The target, a TlpA disulfide reductase family protein from Mycobacteriales: MPTLSGVMARCLGSSQPVDVGAAVAGAPTLLNLWASWCAPCREEMPVLDAYTDTPGAVRVIGVDVRDRPSSAAALVRDLNIGYPSFTDADAVAGALRAPQLLPLSYLVDTDGSVRRLPMQVLRDVDEVTETVAAALGERQRP

The starting minibinder, 70 residues long: RNFEEYFANPELRRVMDEVMKYFPGFDFPKLKEDELEVVHTGVRYFRKGYISFDQLLGVVKDVVKEHLAN

Co-folded model of the target and the binder:
């Protein structure tokens, strides 16, 4: 099981590195790996932003990889994304052993367990909700 | 899913033939469901023009390498 404790990344707009494991502790978190040059990522991010407004939504944090921080910041502004992202965060993708495809989403549960969500590009809020609920329900099954 | 369906896909066949040069005799039906998902997604992205064939080849080689290291 991959661990994010000790994995360092910067928040977008900040130069200070933080421990990603500490940053995601305390609540279930959807980590979304993205890049500003990634066309399907740009389609998915507004859907994730809208999802964050739904009752019962898990916390969403972006993970900007293989990208320039200035380009990442520009895209977040252009799409008016309200959820936070780590930037220059290739170490997070490495810790997750993420395949070299984008976008990817991982659910980090409160016990520290991490699982990759289905790799289909999420097209609407209901799809995000169903995907997250299914992933959480699988954790509770015998 | 059904590997016969996958082998009928020309882009999948092309990348698997190239990967076989690096991993001769590799038994692709032994890939796990989550590994196959990566291969499928990579082929789909290649068809859509999101990634190059060399990028697709790298993705599938990494899948096989990780599978064998397990």
């Amino acid at each position: 099981m991959p661990t994010l404790s000790g994995v360092m990344a910067r928040c977008l707009g900040s130069s200070q590195p933080v421990d990603v494991g500490a940053a995601v502790a305390g609540a279930p978190t959807l980590l979304n790996l993205w890049a500003s040059w990634c066309a399907p990522c740009r389609e998915e991010m507004p859907v994730l932003d809208a999802y964050t407004d739904t009752p019962g939504a898990v916390r969403v944090i972006g993970v900007d990889v293989r990208d320039r921080p200035s380009s990442a910041a520009a895209l977040v502004r252009d799409l008016n994304i309200g959820y936070p992202s780590f930037t220059d965060a290739d170490a997070v993708a490495g810790a997750l052993r993420a395949p070299q495809l984008l976008p990817l989403s991982y659910l980090v549960d409160t016990d520290g367990s991490v699982r990759r969500l289905p790799m289909q590009v999420l097209r609407d809020v209901d799809e995000v909700t169903e995907t997250v609920a299914a992933a959480l329900g699988e954790r509770q099954r015998p | 899913r059904n590997f016969e369906e996958y082998f009928a896909n020309p882009e999948l066949r092309r990348v698997m033939d190239e990967v076989m040069k690096y991993f001769p005799g590799f038994d692709f039906p032994k890939l796990k469901e989550d590994e196959l998902e990566v291969v499928h997604t990579g082929v789909r992205y290649f068809r859509k023009g999101y990634i190059s064939f060399d990028q697709l080849l790298g993705v599938v080689k990494d899948v096989v390498k990780e599978h064998l290291a397990n």

The site centered on two target loops, around Leu101 and Met119. Binder helix 3 laid Val38, Thr41 and Tyr45 against this largely nonpolar patch, while its Glu37 paired with target Arg116. Binder Tyr50, in the next loop, rested on target Pro40, and helix 4 contributed Val59 and Glu66. All structures here were predicted, and the binding verdicts were computed from them rather than measured.

## Variant 1: T41L, Y45M

With T41L and Y45M, the binder was predicted to bind far worse than its parent, the best design so far. Thr41 had sat against target Leu101 and Met119, while Tyr45 had leaned on target Leu102 and hydrogen-bonded to its backbone. Methionine could not supply that bond, but the variant had no reliable placement, leaving the cause open.

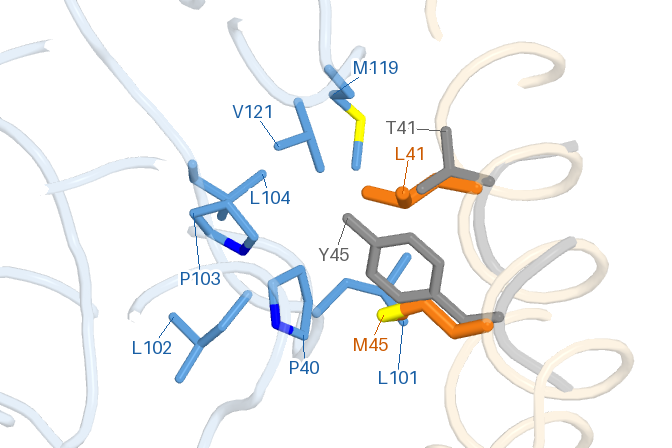
Y45M and T41L overlaid on the parent's pose near target Leu101, Leu102 and Met119, with old side chains gray, new ones orange and target residues blue. In every panel, a dashed line is a polar contact in that particular model; some don't hold up in repeat predictions, and the text doesn't count them.

## Variant 2: E37L, E66Y

E37L and E66Y made predicted binding much weaker. Glu37 had formed a salt bridge to target Arg116, and had both touched target Met119 and hydrogen-bonded to its backbone. Glu66 had paired with target Arg97. Losing these charges plausibly hurt, though the modelled complex was too uncertain to read.

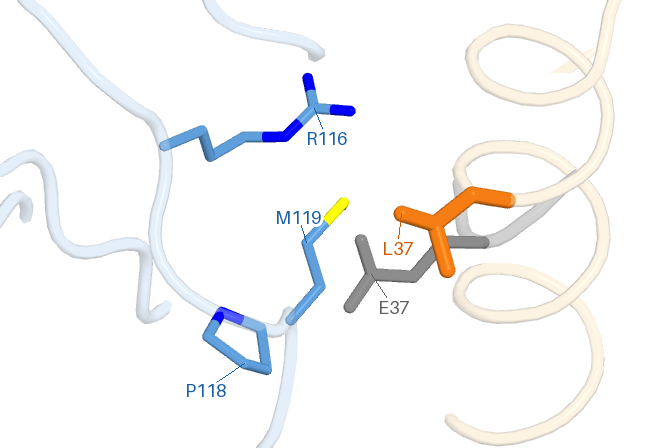
E37L beside target Arg116, Pro118 and Met119.

## Variant 3: D34E, Y50V

Predicted binding strength for D34E with Y50V was far below the parent's. Asp34 had made a backbone hydrogen bond to target Arg116, and Tyr50 had covered target Pro40. Valine may have been too short to reach that proline, but no trustworthy pose emerged and the replacements were not tested separately.

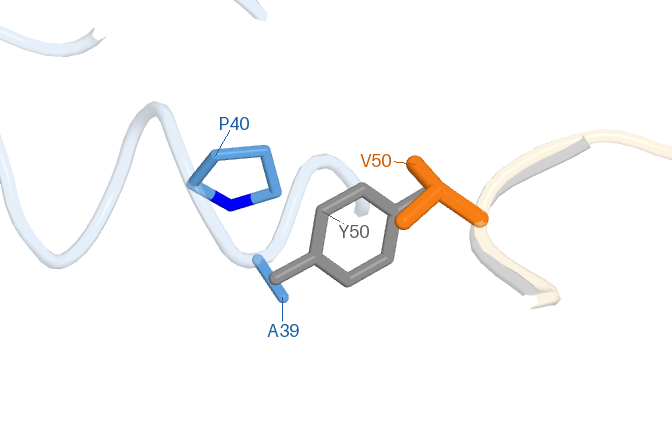
Y50V beside target Ala39 and Pro40.

## Variant 4: Y45R, E66H

Given Y45R and E66H, the binder was expected to bind much worse. The pair put a positive charge where Tyr45 had met nonpolar target Leu102 and removed the acid facing target Arg97. Either could have mattered, and the binder's position was left unresolved.

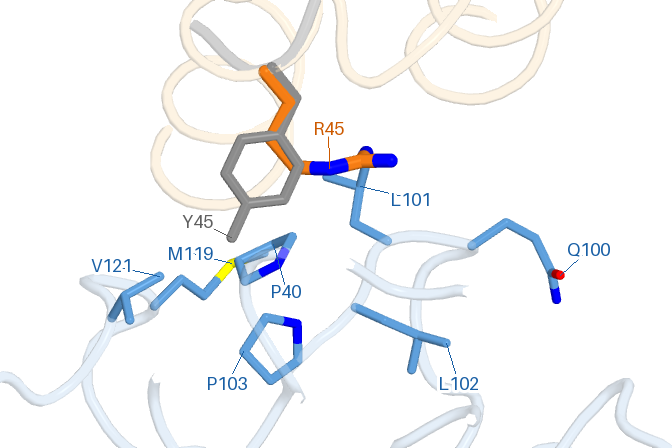
Y45R overlaid on the parent's pose near target Leu101, Leu102 and Pro103.

## Variant 5: L12D, R44N

L12D and R44N improved predicted binding, and both were carried forward. Position 12, in helix 2, had no consistent target contact before or after. Arg44 in helix 3 had only grazed target Met119 and Gln120, and Asn44 made no lasting contact. These contacts did not explain the gain.

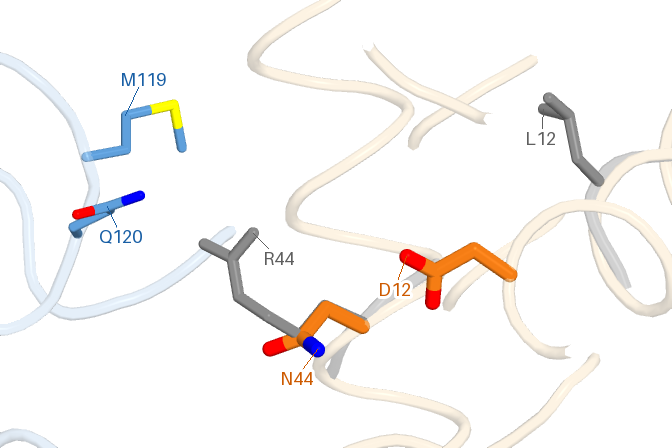
R44N and L12D, shown with target Met119 and Gln120.

## Variant 6: Y45Q

Computed binding strength for Y45Q was higher than for the parent, so Gln45 stayed. In this parent, Tyr45 had rested on target Leu102 without its original hydrogen bond. Gln45 bonded to the Leu102 backbone, suggesting that a flexible amide suited this stretch of main chain better than the ring did.

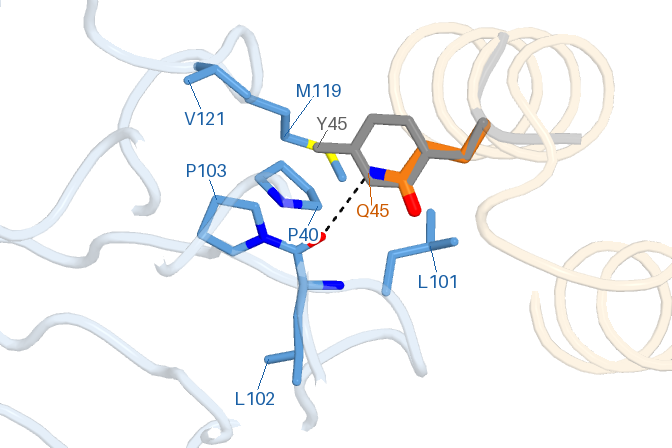
Y45Q beside target Leu102, Pro103 and Val121.

## Variant 7: E37L, Y50N

With E37L and Y50N, the binder was predicted to bind far worse. Leucine could not reproduce Glu37's polar links to target Arg116 and Met119, and asparagine removed the ring that now lay against target Ala39 and Pro40. Without a credible pose, both remained suspects.

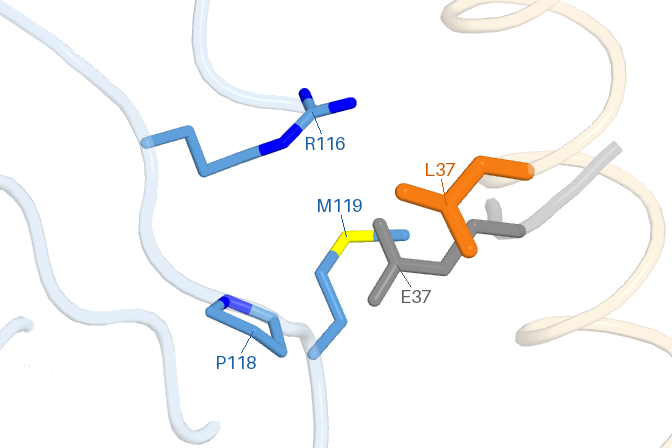
E37L near target Arg116, Pro118 and Met119.

## Variant 8: E37M

E37M alone weakened modelled binding sharply. Met37 lay against target Pro118 and Met119, but the salt bridge to Arg116 and the hydrogen bond to the Met119 backbone were gone. Nonpolar contact apparently could not compensate for the missing carboxylate.

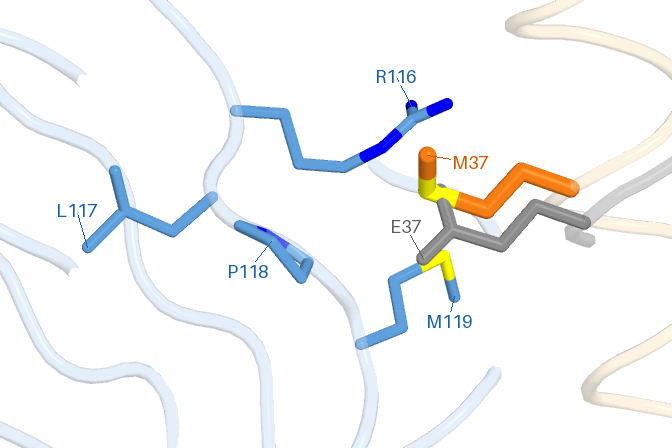
E37M alongside target Arg116 through Met119.

## Variant 9: E37Q, V59N

Expected affinity for E37Q with V59N fell well below the parent's. Glutamine kept Glu37's shape but lacked the charge that paired with target Arg116. Asparagine put a polar group where Val59 had nestled against target Gln100 and Leu101. The variant could not be placed reliably, and the effects could not be separated.

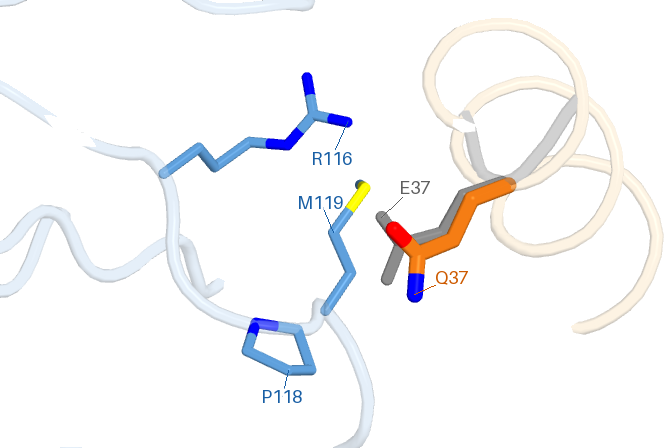
E37Q overlaid on the parent's pose near target Arg116, Pro118 and Met119.

## Variant 10: E66I

With E66I, the binder was predicted to bind about equally well, and the parent kept Glu66. The salt bridge to target Arg97 gave way to a glancing contact from isoleucine, which suggested that this charge pair contributed little.

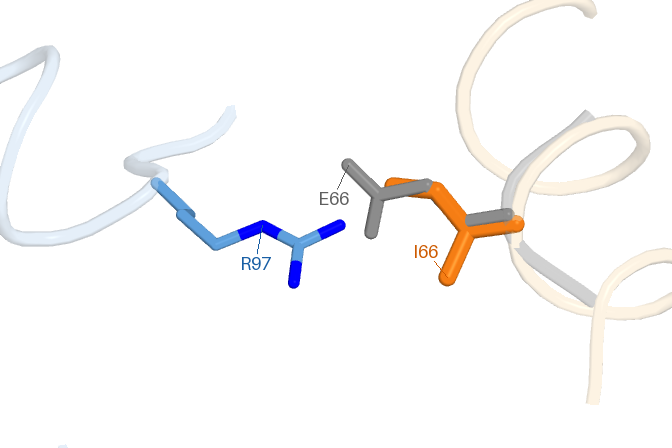
E66I beside target Arg97.

## Variant 11: Q45F, V59F

Q45F and V59F made predicted binding far worse. Phenylalanine could not replace Gln45's hydrogen bond to target Leu102, and a ring at binder position 59 may have crowded target Gln100 and Leu101. No dependable pose was available to check this.

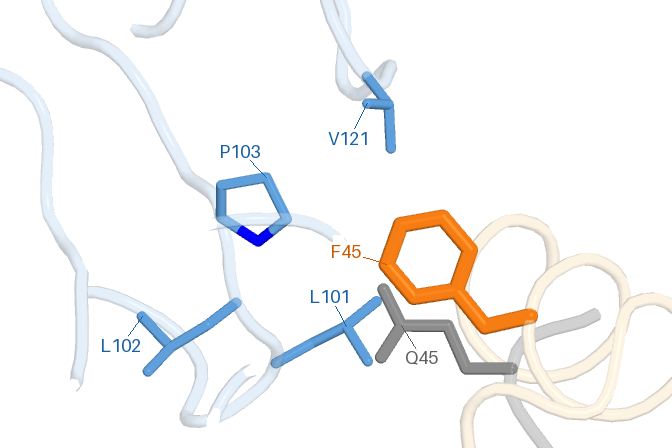
Q45F near target Leu101, Leu102, Pro103 and Val121.

## Variant 12: T41L, E66W

Computed affinity for T41L with E66W was much lower than the parent's. Leu41 met target Leu101 and Met119 just as threonine had, while Trp66 traded the salt bridge with target Arg97 for contact with Pro99. Since E66I had tolerated losing that bridge, the contacts alone did not explain the drop.

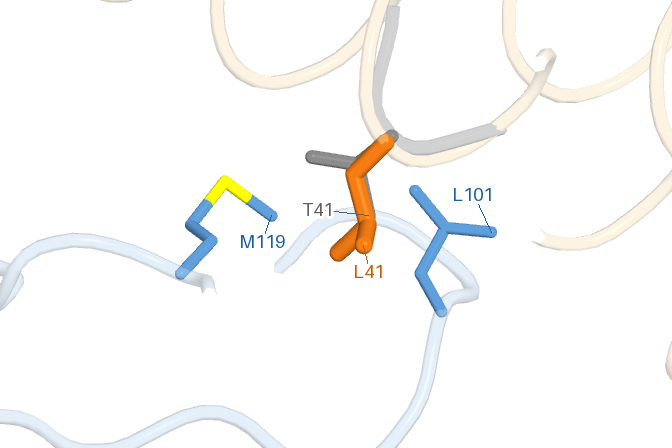
T41L beside target Leu101 and Met119.

## Variant 13: T41H, Y50F

Given T41H and Y50F, the binder was expected to bind worse. His41 kept threonine's neighbors, target Leu101 and Met119, while Phe50 held on to target Pro40 but lost Ala39. That loss or a poorly accommodated histidine could have been responsible.

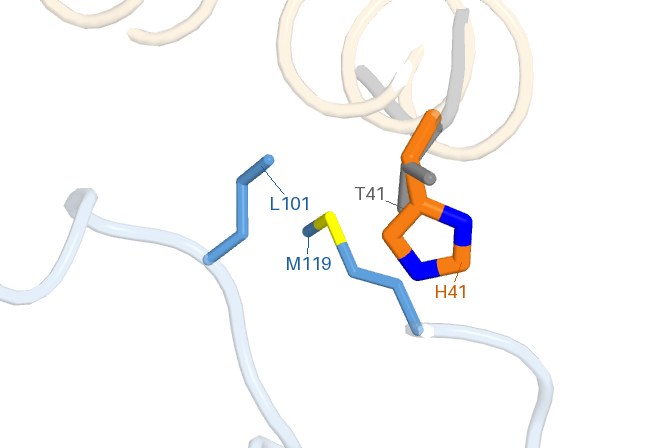
T41H beside target Leu101 and Met119.

## Variant 14: T41F, Q45M

T41F and Q45M reduced predicted binding. Phe41 retained target Leu101 and Met119 and added Gln120, but Met45 gave up the hydrogen bond and only brushed target Leu102 and Val121. Elsewhere, binder Tyr50 gained a hydrogen bond to target Glu43, and binder Val59 lost touch with target Gln100. The losses seemingly outweighed the gains.

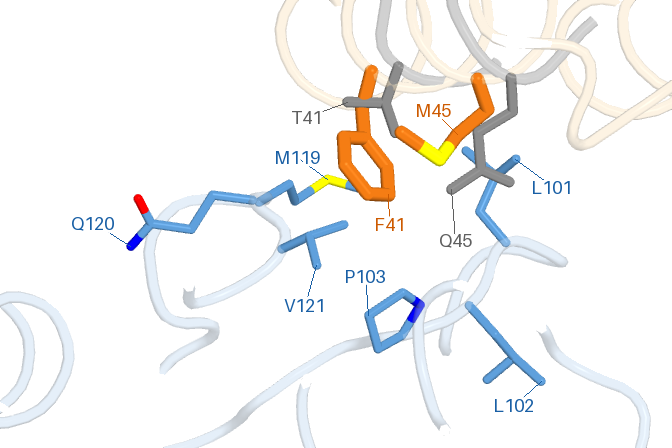
T41F and Q45M among target Leu101, Leu102, Met119, Gln120 and Val121.

## Variant 15: E35N, T41Y

Predicted binding strength for E35N with T41Y exceeded the parent's, and both were kept. Position 35 had no consistent target contact in either form. Tyr41 preserved threonine's contacts with target Leu101 and Met119, reached Leu104 and Gln120, and hydrogen-bonded to the Pro103 backbone. A ring tipped with a hydroxyl plausibly suited this mix of nonpolar surface and main chain, although T41Y was never tested without E35N.

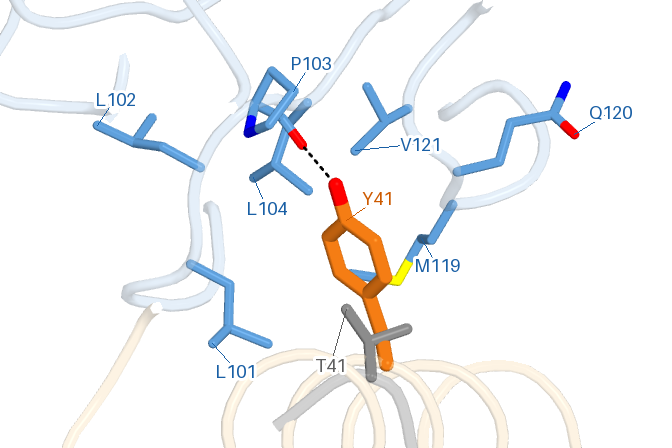
T41Y among target Leu101, Pro103, Leu104, Met119 and Gln120.

## Variant 16: E37D, I51S

With E37D and I51S, the binder was predicted to bind far worse. Asp37 kept the contact and hydrogen bond with target Met119 but lost the Arg116 salt bridge, probably because it was a carbon shorter. In the binder loop, Ser51 lost isoleucine's faint contact with target Leu101. Binder Tyr41 also parted from target Leu104, and binder Gln45 lost its bond to Leu102, suggesting a wider shift.

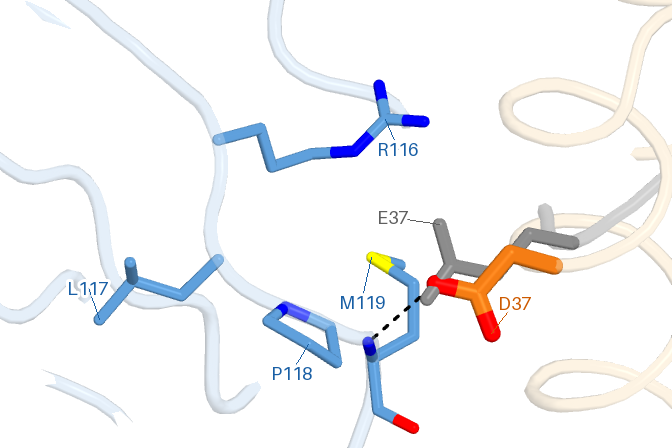
E37D alongside target Arg116 through Met119.

## Variant 17: E37P

E37P made modelled binding much weaker. Pro37 merely skimmed target Met119, with neither glutamate's hydrogen bond there nor its salt bridge to Arg116. Proline may also have distorted helix 3.

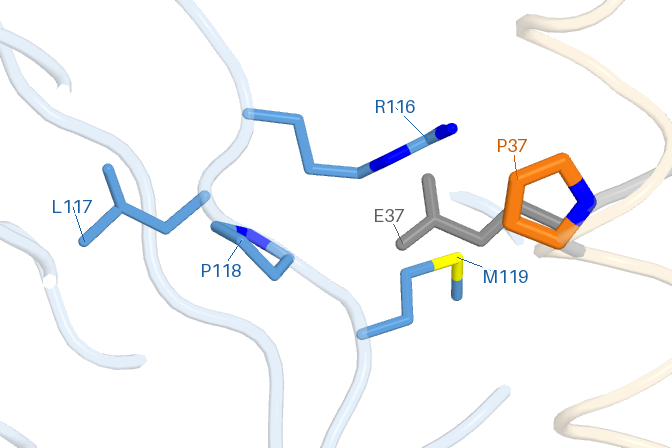
E37P alongside target Arg116 through Met119.

## The resulting design

The best design overall was variant 15: RNFEEYFANPEDRRVMDEVMKYFPGFDFPKLKEDNLEVVHYGVNQFRKGYISFDQLLGVVKDVVKEHLAN

It carried L12D, E35N, T41Y, R44N and Y45Q, had a confidently modelled interface, and was predicted to bind far better than the start.

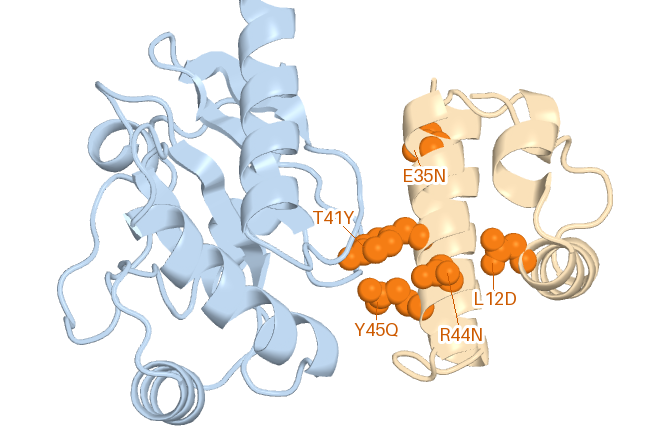
The whole final complex, with the target pale blue, the binder pale orange and side chains changed from the start as orange spheres.

The predictions favored a binder whose helix 3 covered the target's nonpolar loops while hydrogen-bonding to their backbone. That meant glutamate at position 37, with the charge and length to engage target Arg116 and Met119; tyrosine at 41, reaching target Pro103 and Leu104; and glutamine at 45, bonding to target Leu102. Around these, the favored binder kept Asp34's backbone bond to Arg116, small nonpolar Val38 and Val59 against the loops, and Tyr50 over target Ala39 and Pro40. The charge at binder position 66 appeared dispensable.

The clearest thing to avoid was replacing Glu37, since every variant that did so was predicted to bind far worse. Leucine, histidine or phenylalanine at 41, methionine, phenylalanine or arginine at 45, and replacements of Tyr50 or Val59 also looked unfavorable, though that evidence came only from paired changes.